# Editing a minibinder against a CheW-like protein

The target is a CheW-like domain-containing protein from Heyndrickxia.

Target sequence: MKSNYVIFRVGDNDFGIEIQYVISIEKVTEITCLPQMPDYIKGITNLRGQMKGVIDAATLLFNQSIEIDESTRFLLLDIHQSDIALMVSKTNEILSIDEEEIKPIDSINATSEIFKGVALIDNRMISILNIEKLLSTLDALETVSAVHLG

Starting binder, 92 residues: SKKLKQRNLKIFMYFVQGIREVLVEMAREVLKEEKGDEGYEERKKIVKKNLKLNERQYKKLIKQVEKSGSVSEEELQELKNNRRELKELIKQ

The target's site has a hydrophobic middle formed by Phe15, Phe62, Phe115, Val118, Leu120 and Met125. Around it lie polar residues, including Asp12, Asn13, Asp39, Asn63, Lys103 and Asn123. The binder lays two helices across this surface.

All structures and outcomes here are computed predictions, untested by experiment. Each step edits the baseline, meaning the best design so far, and is compared with it.

## 1. Positions 19 and 23

The binder takes glycine in place of Ile19 and isoleucine in place of Leu23. Both original residues sit in helix 1, against the target's Met125. The pair is expected to hurt and is dropped. The binder can no longer be placed reliably on the target. Glycine removes a hydrophobic side chain and tends to weaken helices, a plausible cause, though neither edit is tested alone.

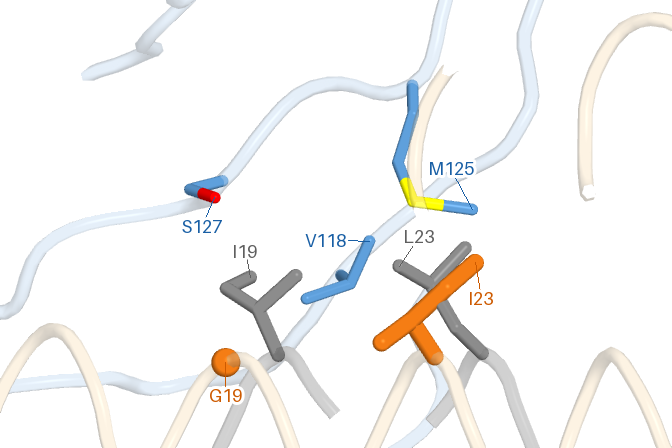
Glycine in place of Ile19 and isoleucine in place of Leu23, with old side chains gray, new ones orange, and target Val118, Met125 and Ser127 blue. Dashes in these pictures mark polar contacts in a single prediction; the text counts only contacts that most of the models share.

## 2. Position 57

Helix 2 receives asparagine in place of Gln57, which hydrogen-bonds to target Asn13. This is expected to help, and it becomes the baseline. The shorter amide keeps the bond, while binder Asn8 and Leu9 gain contacts with target Asn63. Shortening this link may let helix 1 settle closer.

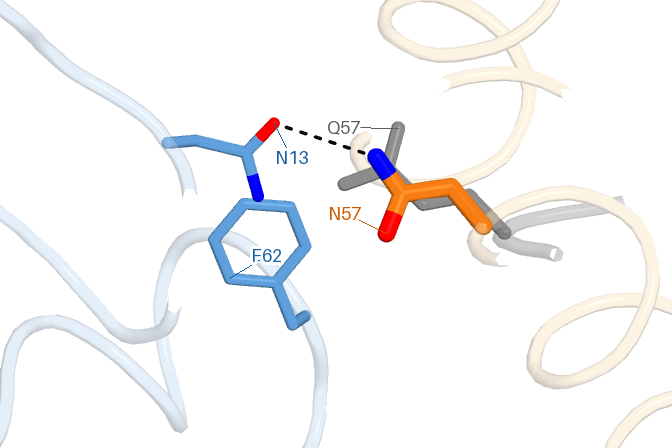
Asparagine in place of Gln57, beside target Asn13 and Phe62.

## 3. Positions 15, 19 and 42

This step puts arginine in place of Phe15, phenylalanine in place of Ile19 and histidine in place of Glu42. Binder Phe15 nestles among target Asn13, Phe15, Phe62 and Phe115; Ile19 touches target Met125, and Glu42 hydrogen-bonds to target Asn123.

Together the edits are expected to hurt, so the baseline stays. The binder docks differently: Arg15 reaches target Leu60 and Leu138, Phe19 meets target Phe62 and Phe115, and His42 has no stable partner. The aromatic cluster probably accommodates a charge poorly, but any of the edits could contribute.

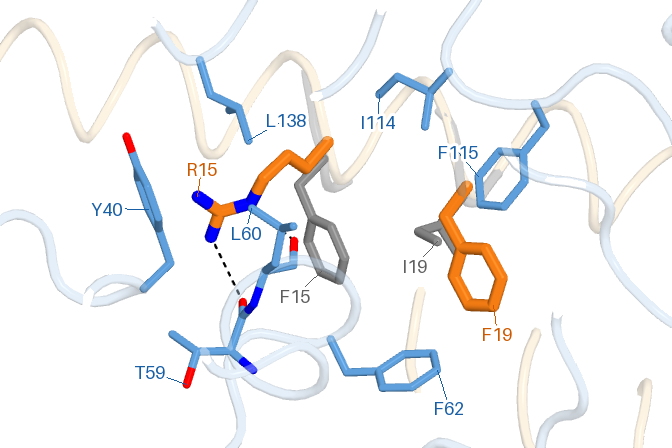
Arginine in place of Phe15 and phenylalanine in place of Ile19 near target Leu60, Phe62 and Phe115, with the old binder overlaid on the new pose.

## 4. Position 1

The edit is asparagine in place of Ser1, a loop residue with no lasting target contact. No real change is expected, and serine stays. Asparagine finds no partner either, and binder Leu9 loses touch with target Asn63 at no apparent cost.

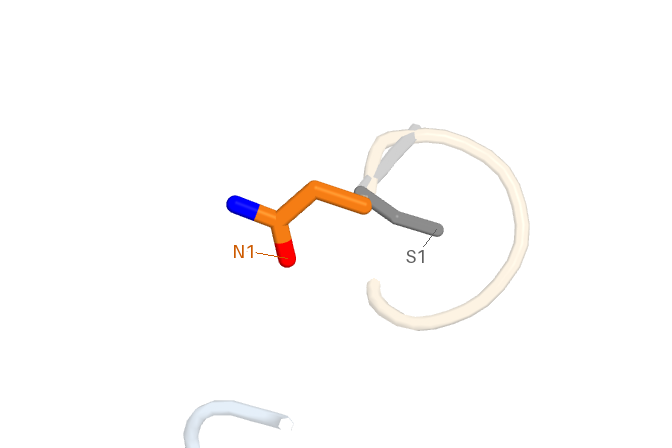
Asparagine in place of Ser1, with no target residue near enough to show.

## 5. Position 21

Lysine goes in place of Glu21, which grazes target Asp106 from helix 1. The charge reversal is expected to be neutral and is not kept. Although lysine could attract the aspartate, it forms no persistent contact, suggesting that this position is peripheral.

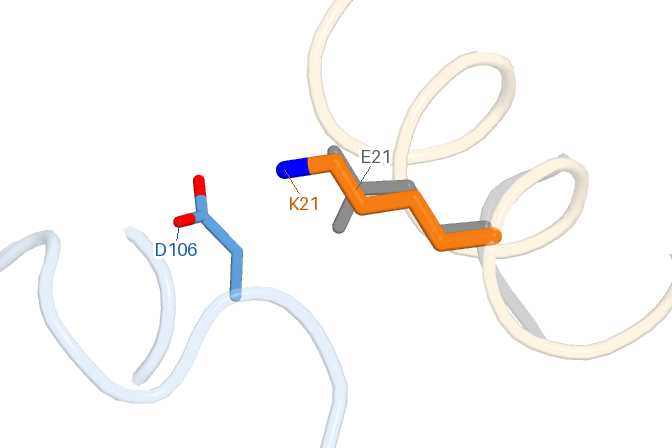
Lysine in place of Glu21, near target Asp106.

## 6. Position 50

Helix 2 takes phenylalanine in place of Asn50, which rests on target Met125. The edit is expected to help and is carried forward. The ring spreads over target Leu120, Asn123, Arg124 and Met125, probably burying surface that the small polar amide leaves open. Helix 1 adjusts too: its Phe15 gains target Ser127, Ile19 gains target Val118, and Val22 trades target Met125 for Lys103.

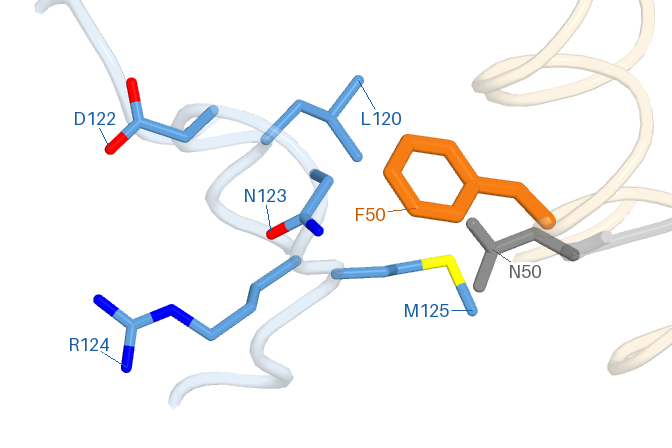
Phenylalanine in place of Asn50, with target Leu120, Asn123, Arg124 and Met125.

## 7. Positions 12, 23 and 57

The edits are tyrosine in place of Phe12, aspartate in place of Leu23 and leucine in place of Asn57. The original residues meet target Phe62, Met125 and Asn13, respectively.

This set is expected to hurt badly and is discarded. The binder shifts, with Tyr12 and Leu57 against target Phe62 and Asp23 only skimming target Met125. Binder Ile11 loses target Phe115 and Leu138. Likely costs include a charge beside a hydrophobic patch and the missing hydrogen bond to target Asn13.

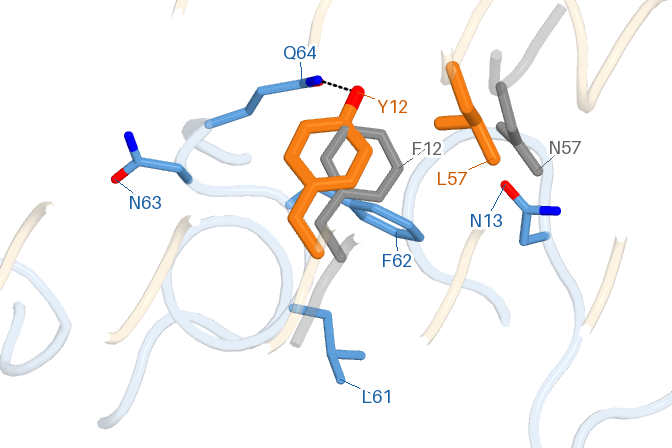
Tyrosine in place of Phe12 and leucine in place of Asn57, around target Asn13 and Phe62.

## 8. Position 21

Here aspartate stands in place of Glu21, a marginal neighbor of target Asp106. It is expected to make little difference, so glutamate remains. The shorter acid makes similarly faint contact, again consistent with a peripheral position.

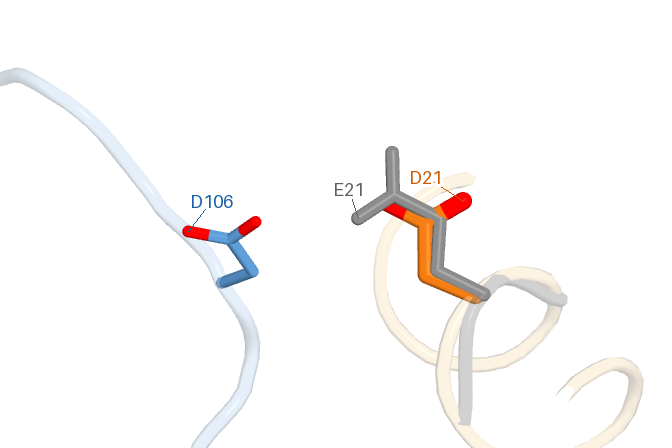
Aspartate in place of Glu21, near target Asp106.

## 9. Position 23

The binder gets phenylalanine in place of Leu23, which lies against target Met125. This single edit is expected to hurt greatly, and leucine stays. The ring still touches that methionine, but binder Leu53 loses it, and binder Val22 loses target Val118. The extra bulk may prop the neighboring side chains off the surface.

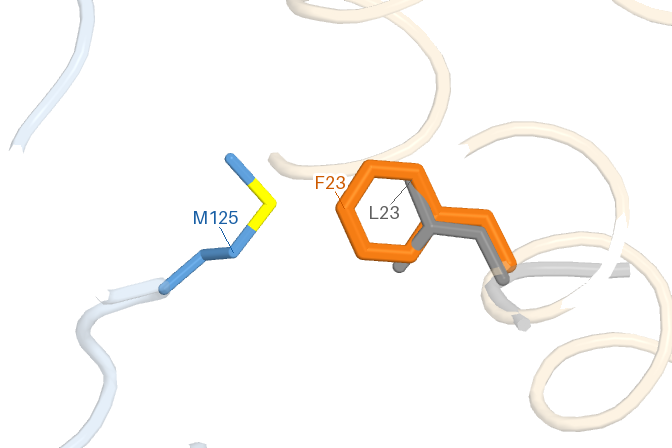
Phenylalanine in place of Leu23, beside target Met125.

## 10. Positions 7, 14 and 49

This step combines alanine in place of Arg7, tryptophan in place of Tyr14 and isoleucine in place of Lys49. Arg7 touches target Leu138; Tyr14 covers target Ile105, Ser107, Thr111, Ser112 and Phe115; Lys49 hydrogen-bonds to the backbone of target Asn123.

The combination is expected to hurt and is set aside. Ala7 scarcely reaches its partner, Trp14 lies on target Asn109, Thr111 and Ile114, and Ile49 makes no stable contact. Binder Asn8 also loses its bond to target Asn63. Lost hydrogen bonds may matter, though the blame cannot be assigned to one edit.

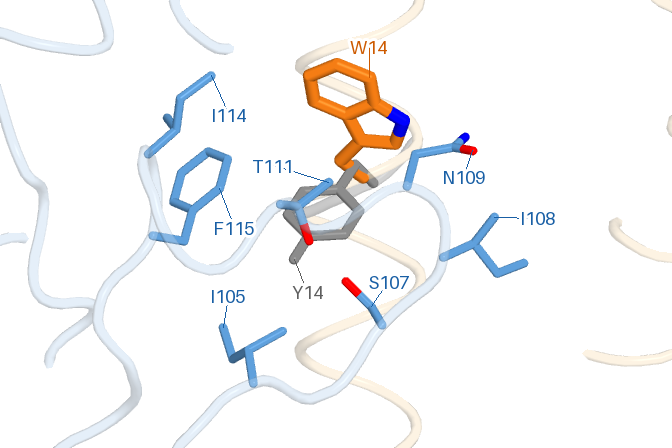
Tryptophan in place of Tyr14, among target Ile105, Asn109, Thr111, Ile114 and Phe115.

## 11. Positions 26 and 60

Glutamate goes in place of Met26, which touches target Leu120, and methionine in place of Lys60, which forms a salt bridge with target Asp12. Expected to help, both edits join the baseline. Glu26 retains the leucine contact and pairs with target Lys103. Met60 gives up the old bridge to lie against target Phe62 and Gln64. The benefit could come from the new charge pair, the added hydrophobic cover, or both.

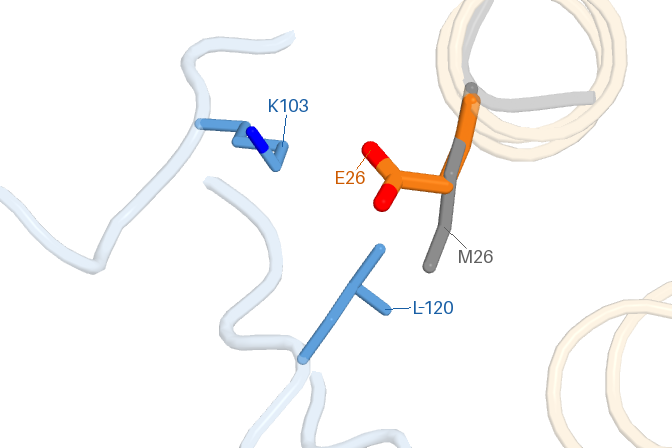
Glutamate in place of Met26, with target Lys103 and Leu120.

## 12. Position 22

Helix 1 takes isoleucine in place of Val22, which contacts target Lys103 and Val118. This is expected neither to help nor to hurt, and valine remains. Isoleucine keeps both contacts and adds target Ile105, so there seems to be room for an extra carbon but little reward.

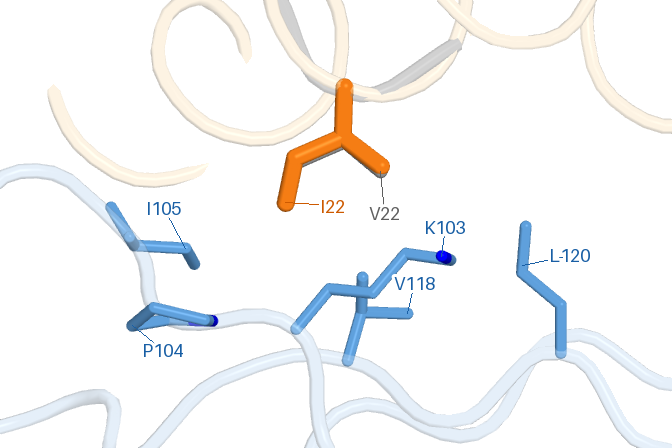
Isoleucine in place of Val22, near target Lys103, Ile105 and Val118.

## 13. Positions 49 and 60

The edits are histidine in place of Lys49, which bonds to the backbone of target Asn123, and tyrosine in place of Met60, which covers target Phe62 and Gln64. They are expected to hurt severely, and neither is kept. His49 only brushes target Asn123, and Tyr60 hardly reaches target Gln64. Binder Leu53 also loses target Asp12 and Asn13. Rigid rings may be unable to follow the paths of the flexible originals.

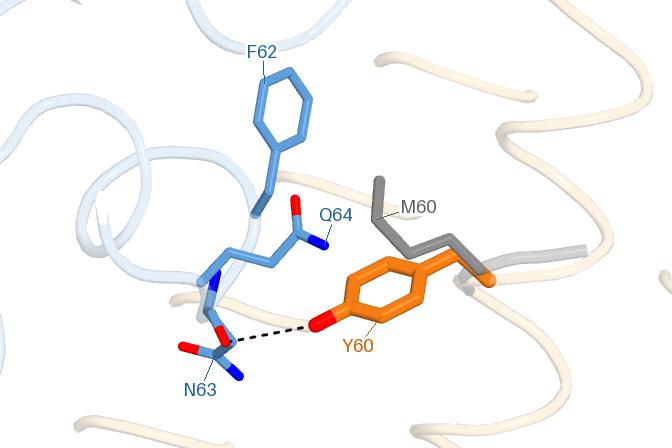
Tyrosine in place of Met60, beside target Phe62, Asn63 and Gln64.

## 14. Positions 12 and 64

The binder receives tyrosine in place of Phe12 and methionine in place of its own Gln64. The first original residue leans on target Phe62; the second hydrogen-bonds to that residue's backbone and to target Asn63.

The pair is expected to hurt a great deal, leaving the baseline unchanged. Tyr12 keeps its partner, but Met64 merely rests on target Gln64, and binder Met60 loses target Phe62. Losing the amide's bonds is a plausible cause, although Tyr12 also appears in step 7 and may share responsibility.

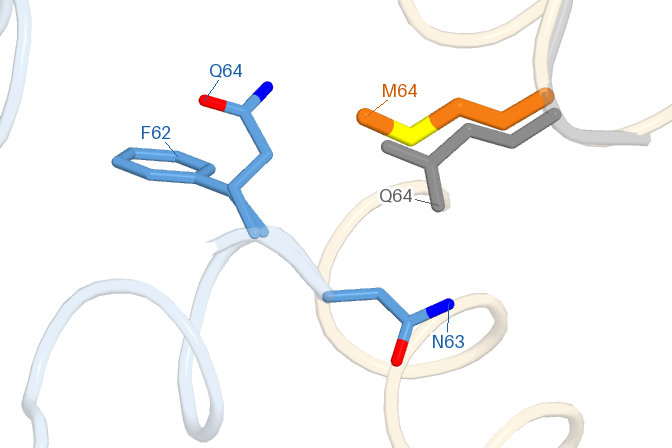
Methionine in place of binder Gln64, with target Phe62, Asn63 and Gln64.

## 15. Positions 1, 4 and 19

This step puts asparagine in place of Ser1, serine in place of Leu4 and valine in place of Ile19. Ser1 has no regular partner, Leu4 touches target Pro38, and Ile19 contacts target Ile105, Val118 and Met125.

The trio is expected to help and enters the baseline. Ser4 sits against target Pro38 and Tyr40 and hydrogen-bonds to target Asp39. Val19 retains only target Met125, and Asn1 stays free. Since Asn1 alone is neutral in step 4, the gain probably comes from the new bond or the smaller residue at 19.

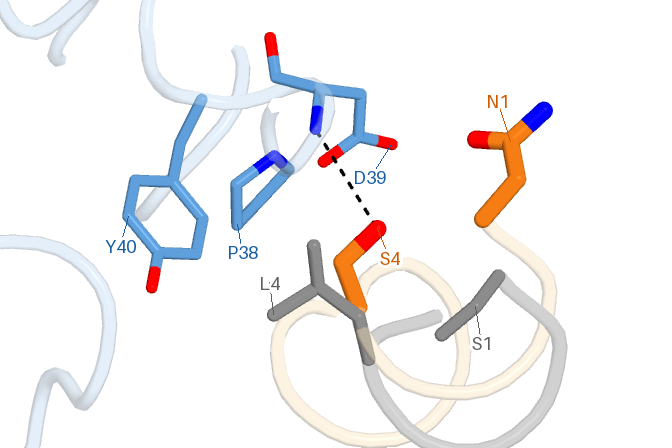
Serine in place of Leu4 and asparagine in place of Ser1, with target Pro38, Asp39 and Tyr40.

## 16. Positions 5, 26 and 57

The edits are histidine in place of Lys5, leucine in place of Glu26 and tryptophan in place of Asn57. Lys5 and Glu26 form salt bridges with target Asp39 and Lys103, respectively, while Asn57 bonds to target Asn13.

These edits are expected to hurt sharply and are dropped. His5 bonds to target Asn63, and Leu26 just grazes target Leu120. Trp57 preserves the hydrogen bond and adds target Phe62 and Met125. Both salt bridges disappear, and the large ring may crowd binder Phe15, which loses target Asn13.

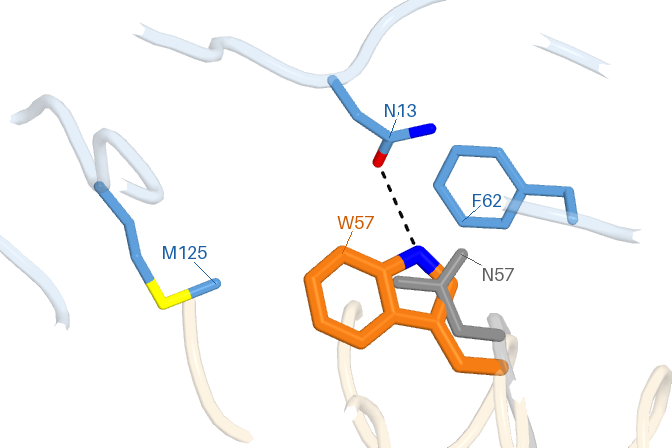
Tryptophan in place of Asn57, among target Asn13, Phe62 and Met125.

## 17. Position 7

Leucine goes in place of Arg7, which hydrogen-bonds to target Thr137 and touches target Leu138. The expected effect is negligible, so arginine stays. Leucine lies against both residues, binder Ile11 gains target Leu138, and binder Ser4 loses its contacts. Hydrophobic packing may offset the lost hydrogen bonds.

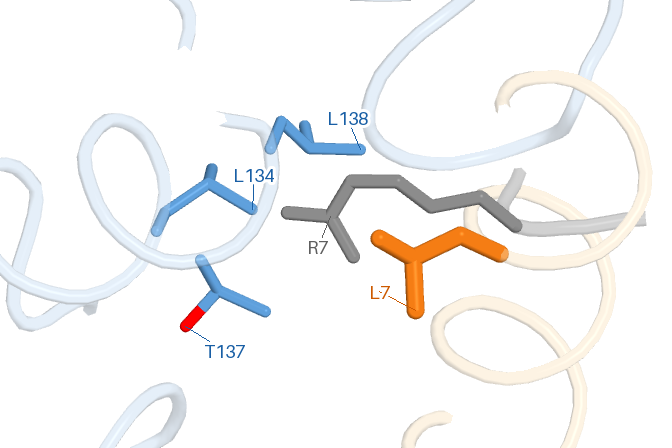
Leucine in place of Arg7, near target Leu134, Thr137 and Leu138.

## What the predictions favor

The best design is the baseline from step 15, carrying Asn1, Ser4, Val19, Glu26, Phe50, Asn57 and Met60. Its interface is modelled with confidence and predicted to be far better than the starting one.

Final sequence: NKKSKQRNLKIFMYFVQGVREVLVEEAREVLKEEKGDEGYEERKKIVKKFLKLNERNYKMLIKQVEKSGSVSEEELQELKNNRRELKELIKQ

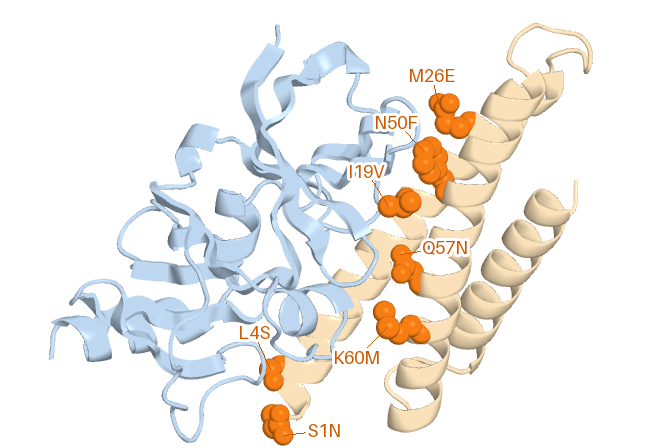
The final complex, with the target pale blue, the binder pale orange and side chains that differ from the start as orange spheres.

The predictions favor a closely fitted hydrophobic center. Binder Phe15 occupies the target's aromatic cluster, Phe12 and Met60 cover target Phe62, and Phe50 spans the patch around target Leu120 and Met125. Nearby, binder positions 19, 22 and 23 suit moderate aliphatic side chains, with leucine preferred at 23.

Around that center, they favor matched polar partners: binder Asn57 for target Asn13, binder Gln64 for target Asn63 and the Phe62 backbone, binder Glu26 for target Lys103, binder Lys49 for the target's Asn123 backbone, and binder Ser4 and Lys5 for target Asp39. Among the retained edits, only Asn57 and Phe50 show a predicted benefit in isolation. Binder positions 1 and 21 appear to matter little.

The clearest thing to avoid is aromatic bulk at binder position 23. Combined edits also argue, less directly, against charge at 15 or 23, glycine at 19, tyrosine at 12 or 60, and hydrophobic replacements for the polar partners at 26, 49, 57 and 64.